Client: The target is a BON domain-containing protein from unclassified Acidobacteriota: MRKELRALFVMALLAAPYMGLPYSATAQPRENKKQRSELKYGEKLSKEVRHQLVMLPWYSVFDNLAYQVEGDKVILHGQVTRPVLKSDAESVVKSIEGVASVVNNIEVLPLSPMDDQLRRAVFRAIYGDAGLSRYSVQAVPSIHIIVKNGNVTLEGVVDNETDKNLANLRANAVPNVFSVKNNLVVVGNGK

The starting minibinder is: SDDEPIPNLDEDKVERIARKVLREGGVSPEDEEEIVEQLMNIVRILRSEGFKLSKTQLRNILQNILKAEEIDEWRKILKRFGELL

Folding the sequences together gives this model.
Amino acid sequence: MRKELRALFVMALLAAPYMGLPYSATAQPRENKKQRSELKYGEKLSKEVRHQLVMLPWYSVFDNLAYQVEGDKVILHGQVTRPVLKSDAESVVKSIEGVASVVNNIEVLPLSPMDDQLRRAVFRAIYGDAGLSRYSVQAVPSIHIIVKNGNVTLEGVVDNETDKNLANLRANAVPNVFSVKNNLVVVGNGK
Amino acid sequence: SDDEPIPNLDEDKVERIARKVLREGGVSPEDEEEIVEQLMNIVRILRSEGFKLSKTQLRNILQNILKAEEIDEWRKILKRFGELL
């Protein structure tokens, strides 16, 4: 059976510092020194990419940055409210030792005063809720609010299904929200 | 350290410091009131549930509100907030 190079192809969501799952291990073959070194290198690169992206000063709950590491190539995905965040994300990743190329597929969301009002209203509805306020104690809270033309998408990580459902309910209750897509991932922390 | 819970957290002090740094940062009276209301609502909820807030966590809560309200000078405001806490 032909052994494919299984680049750990995980689109990492930049929701919280403890969300570091850009790689998943399947049953590992009998490793040799070269294979072990390549896996460790890929893991190190992925952690550094995540670190640089979460440190971007304007990265906020209204932005969603994600990435894939394929050897020495980094592919950026997501949606941002500020054009400078798209360019800065590419620049900081290009500066990482061992990154040979960057593909920048980040979407810049349209300028919309209505969407700005929705962002603020959804932020207040979610992070002002007694069941969800604890997510606001992080430097970049794990529930991201992506708004495009009145459509809300929730991205990121929550502790349990109750919080996932509550975030959805709070977003839907905001006036003038056309739709809510709930892409929140439950990590099962439970605390 | 700033990561340790604040002993005997004084909510009135937090509110006064927040108003001071927002005014110093040139935030309008309307935006000041909205930001302070959001901050103090979150702080009161968390404390009523037994959450023990650190200085770092208070700064993070305010930072997230400032970014959400599109306050351009949020870095200067947040730095000053941390100094007075």

Consultant: All structures and binding effects here are computed, not measured.

Client: Is the L53R+Q57H mutant a tighter or looser binder than the starting design?

Consultant: Tighter, by prediction, so both mutations stay. H57 in helix 3 rests against target V137, as glutamine did, while loop residue 53 loses its faint contact there. Nearby contacts shuffle without clearly explaining the gain.

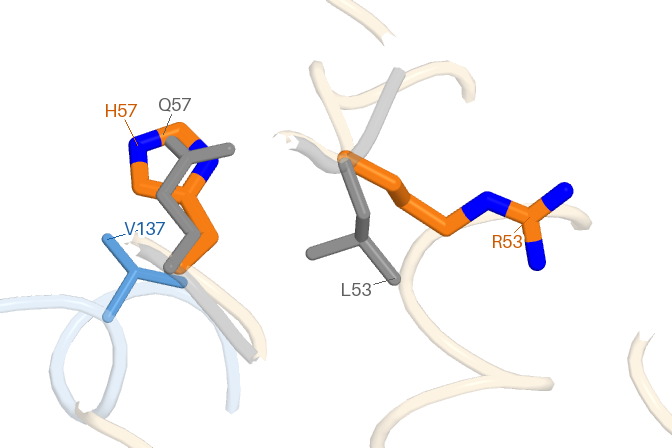
Q57H and L53R near target V137, with old side chains gray, new ones orange and target residues blue. Only one of the repeated predictions is pictured each time, with dashes for its possible hydrogen bonds; the text counts only contacts that most of the models share.

Client: Would adding N64W+E69S make a stronger or weaker candidate?

Consultant: Far weaker, the prediction says. In helix 3, N64 hydrogen-bonds to the target backbone at S136 and Q138; tryptophan keeps only the Q138 bond and spreads against S60 and A139 through P141. S69 loses the salt bridge to target R124. Either the bulk or the lost bridge could be responsible.

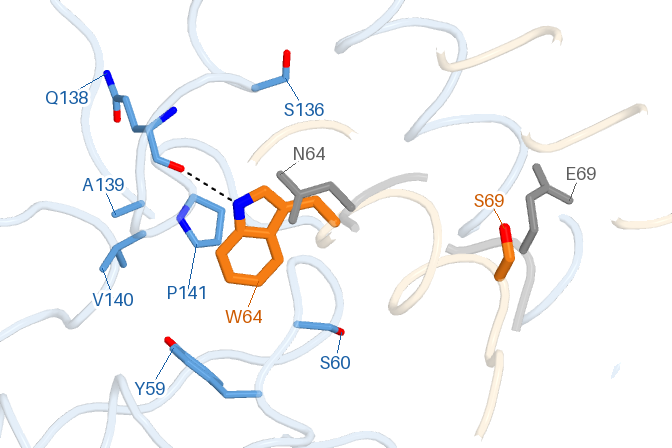
N64W and E69S, with target S60, S136 and Q138 through P141.

Client: Imagine the best design so far with K67Y+E70D. How would affinity compare?

Consultant: Predicted affinity is much lower, with no reliable binding arrangement. K67 in helix 3 had hydrogen-bonded to the backbone of target P57 and Y59, while loop residue E70 paired with target R120. Tyrosine probably cannot replace lysine's flexible reach, though the shorter aspartate may contribute.

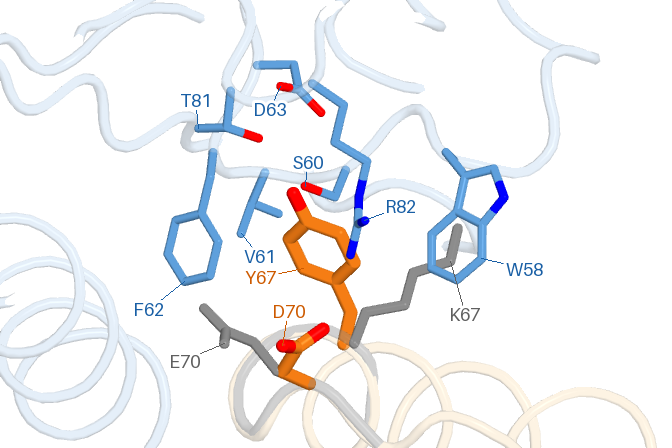
K67Y and E70D overlaid on the earlier pose, near target W58, S60, F62 and R82.

Client: Does E69Y+R75Q bind more tightly or more loosely?

Consultant: More tightly in the model, and both are carried forward. Y69 trades the salt bridge with target R124 for a hydrogen bond and lies against target R120. Q75 in helix 4 loosens its contact with target P57. Tyrosine's ring and hydroxyl plausibly suit these arginines, but its effect is not isolated.

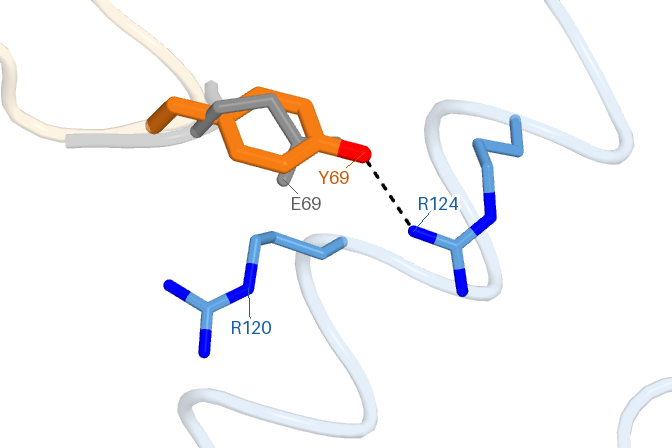
E69Y beside target R120 and R124.

Client: Is N64G+Q75P a stronger or weaker candidate?

Consultant: Much weaker, as computed. Glycine gives up N64's hydrogen bonds to the target backbone and its contact with target P141. Proline loses the slight touch on target P57. Both residues can also destabilize helices, so folding may matter too.

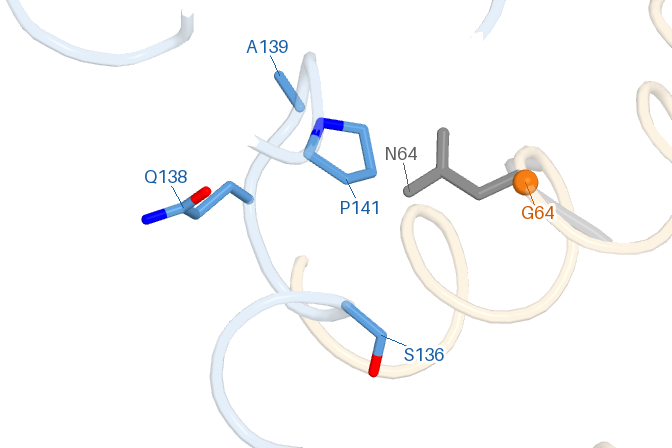
N64G beside target S136, Q138, A139 and P141.

Client: Suppose only E34I+E49M is added. What happens to affinity?

Consultant: It is expected to stay comparable, so neither is kept. Both sit at the interface's edge in helix 2. Residue 34 loses a glancing contact with target R124, and residue 49 skims target A130 before and after.

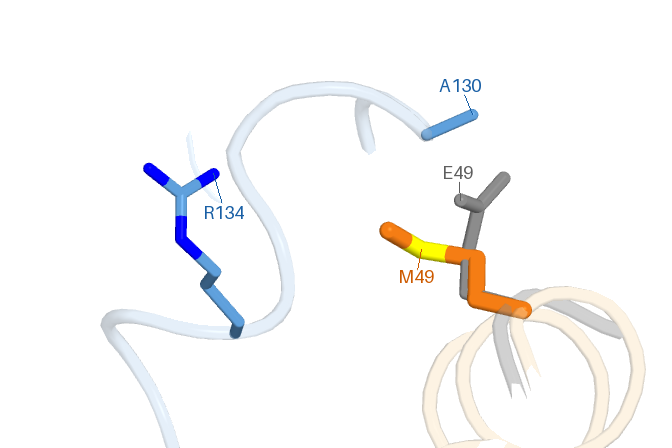
E49M near target A130 and R134.

Client: Against the best design so far, is Q38F+N41K tighter or looser?

Consultant: Predicted tighter, and both are adopted. In helix 2, Q38 touched target F123 and R124; phenylalanine also reaches Y127 and G128. K41 leans on target G128 but loses asparagine's hydrogen bond to its backbone. Broader coverage of this aromatic patch is the likely benefit.

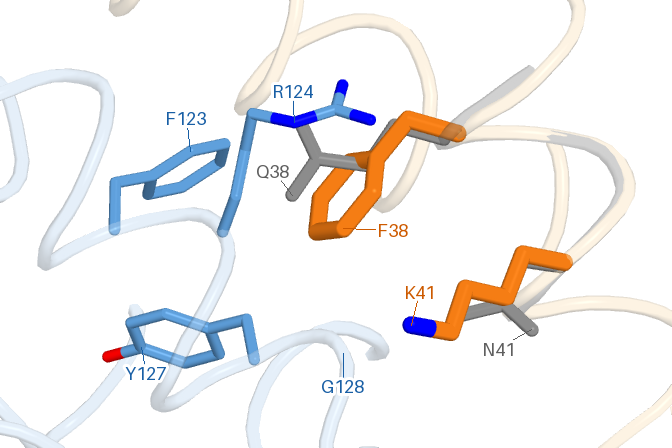
Q38F and N41K against target F123, R124, Y127 and G128.

Client: Would K41L+E70N be stronger or weaker?

Consultant: Neither; it is modelled as equivalent and is not retained. L41 only grazes target G128. N70 removes a negative charge near target D116 and hydrogen-bonds to target R82. The effects may be small or may cancel.

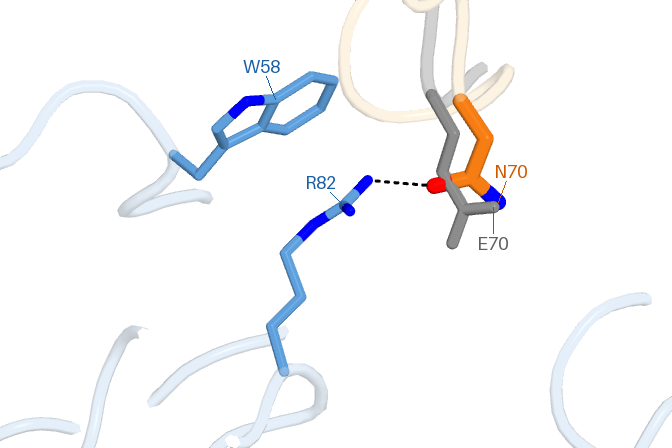
E70N near target W58 and R82.

Client: Picture a version with E34R+K67M. Where does its affinity fall?

Consultant: Far lower by prediction, and no dependable complex emerges. Methionine resembles lysine in shape but lacks the amino group that bonds to the backbone of target P57 and Y59. That loss is my main suspect, although R34 could also be repelled by target R124.

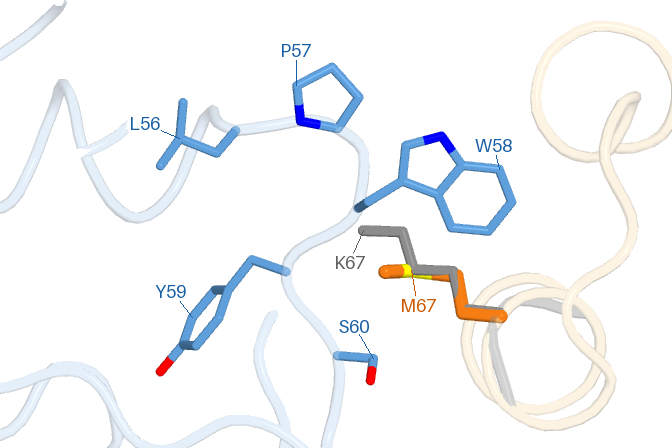
K67M overlaid on the earlier pose, beside target L56 through S60.

Client: Is I61H+I65W tighter or looser?

Consultant: Far looser, computationally. In helix 3, H61 hydrogen-bonds to target S136 but abandons V137. W65 extends from target F123 to R124 and Y127, while binder F38 loses F123 and Y127. Tryptophan may be crowding out its neighbor.

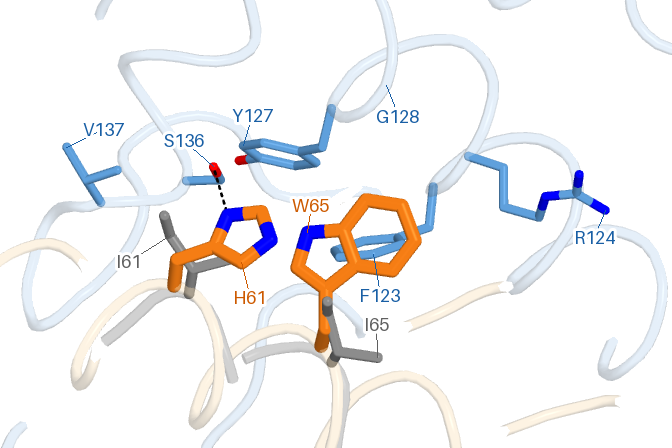
I65W and I61H, with target F123, R124, Y127, S136 and V137.

Client: How does E34Y+A68F rate as a candidate?

Consultant: Much weaker in the prediction. A68 in helix 3 nestled against target F62 and F123. The mutant docks differently, with F68 at target R50 and V54, and Y34 at target K47, E48 and H51. The original spot probably has no room for a ring.

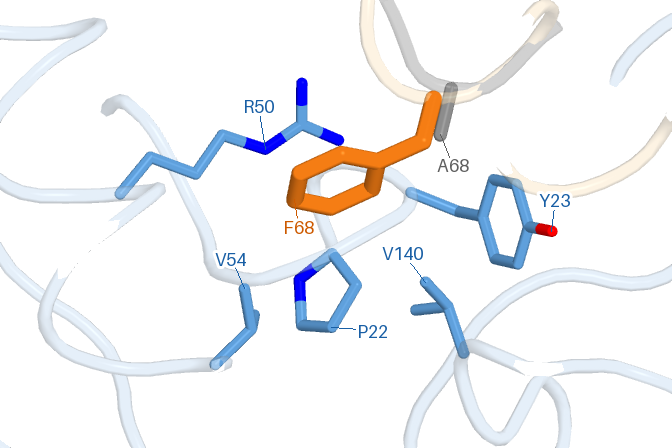
A68F near target R50 and V54, with the old binder overlaid on the new pose.

Client: Imagine adding L46Q+N64H instead. How would affinity compare?

Consultant: Roughly unchanged, the model suggests, so the best design so far stands. Q46 in helix 2 exchanges contact with target R134 for a hydrogen bond to the target's S133 backbone. H64 keeps the Q138 bond and P141 contact, and touches S136 without bonding. A modest polar ring seems acceptable here.

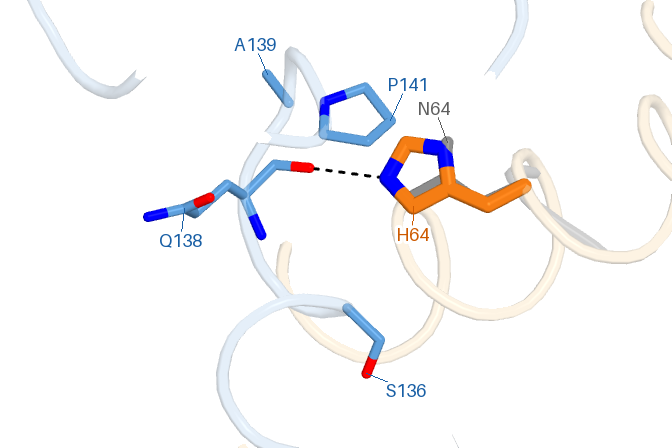
N64H beside target S136, Q138, A139 and P141.

Client: Does E49M+K67S tighten or loosen binding?

Consultant: It is predicted to loosen it greatly. Serine only brushes target S60 and F62, losing the backbone bonds to P57 and Y59. M49 still skims target A130 and was tolerated in an earlier pair, which points to losing K67 as the cause.

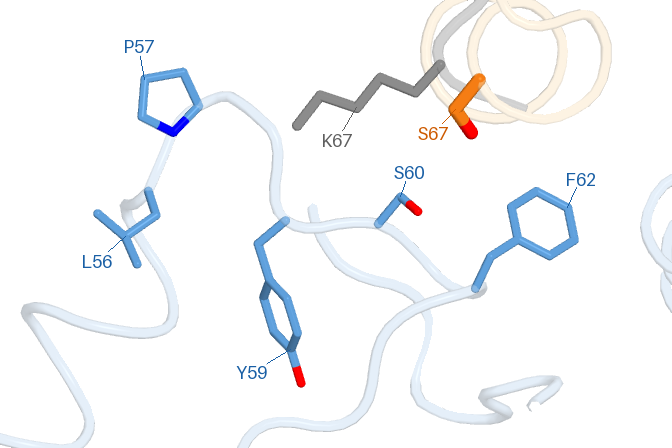
K67S near target P57, Y59, S60 and F62.

Client: Would I42P+I45V be a stronger or weaker candidate?

Consultant: Weaker, as modelled. I42 lightly touched target Y127, S133 and S136, and I45 sat against target A130; neither replacement holds a contact. Proline may distort helix 2, which would fit binder L46 and F51 also leaving target R134.

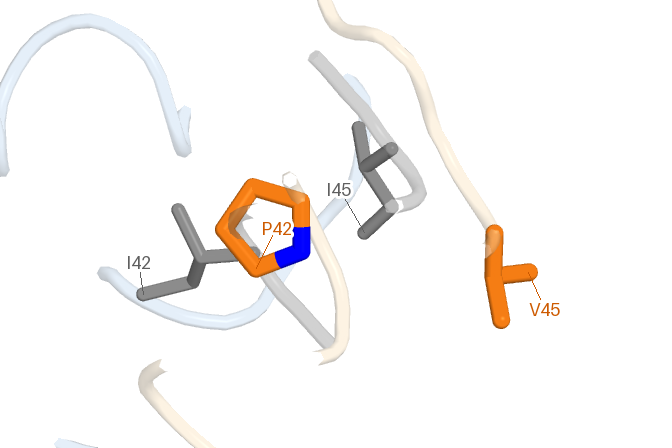
I45V and I42P, with the old binder overlaid on the new pose and no target residue close enough to draw.

Client: Take a version differing only by I42H+F51V. Is affinity higher or lower?

Consultant: Lower, by prediction. H42 gains hydrogen bonds to target S136 and the Y127 backbone. But shrinking loop residue F51 loses target V137 and most contact with R134, which binder L46 also leaves. The new bonds apparently do not repay the lost packing, or histidine carries its own cost.

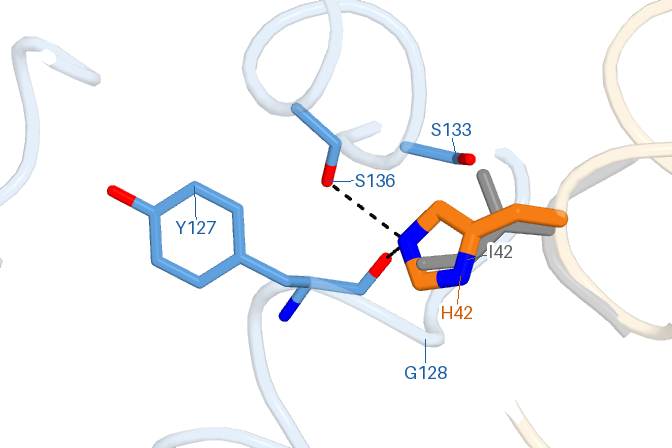
I42H among target Y127, G128, S133 and S136.

Client: Is L46K+Y69F tighter or looser than the best design so far?

Consultant: Much looser in the computation. F69 still lies against target R120 but lacks the hydroxyl that bonded to R124. K46 loses target R134, perhaps through charge repulsion, and binder F51 leaves it too. Either mutation could account for the drop.

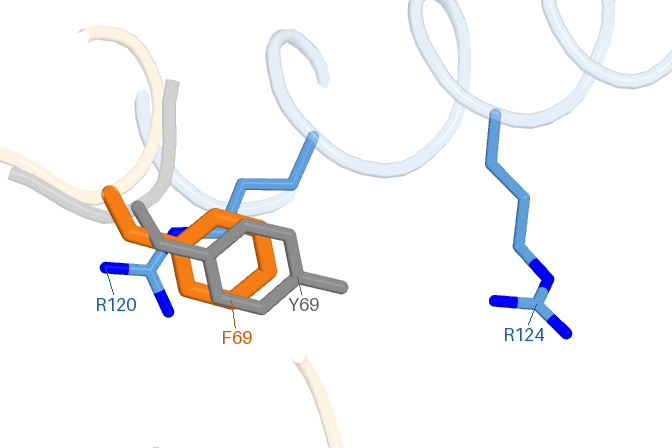
Y69F beside target R120 and R124.

Client: Which design comes out best overall?

Consultant: The one carrying Q38F+N41K+L53R+Q57H+E69Y+R75Q. It is predicted to bind far better than the start, with a confidently modelled interface: SDDEPIPNLDEDKVERIARKVLREGGVSPEDEEEIVEFLMKIVRILRSEGFKRSKTHLRNILQNILKAYEIDEWQKILKRFGELL

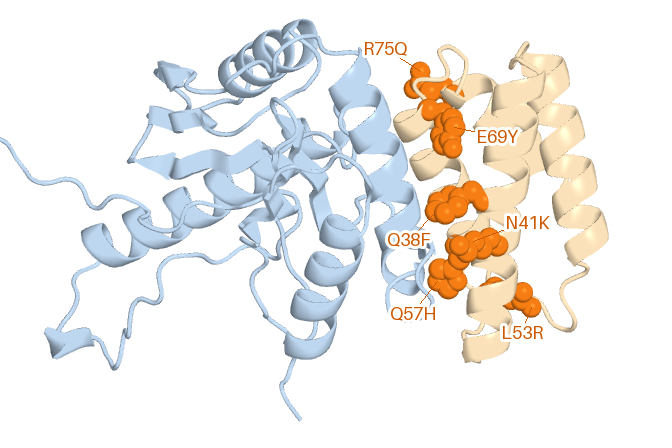
The final complex, target pale blue and binder pale orange, with side chains that differ from the start as orange spheres.

Client: What does this target want from a binder?

Consultant: The predictions favor hydrogen bonds to its exposed loop backbone, combined with snug nonpolar packing. Lysine at binder position 67 serves target P57 and Y59, and every mutant replacing it fares much worse. Asparagine at 64, or possibly histidine, serves target Q138, with binder N60 and Q63 bonding alongside.

Around target F123, they favor phenylalanine at binder position 38, isoleucine at 65 and a small alanine at 68. Tyrosine at 69 suits target R120 and R124. Binder I45, L46, F51 and I61 cover target A130, R134 and V137, though glutamine seems tolerable at 46. Positions 41, 49 and 70 look more forgiving.

They disfavor bulky rings at 64, 65 and 68, glycine or proline within helices, positive charges facing target arginines, and trading away nonpolar contacts just to add hydrogen bonds. Since the mutations come in pairs, each single-position preference remains an inference.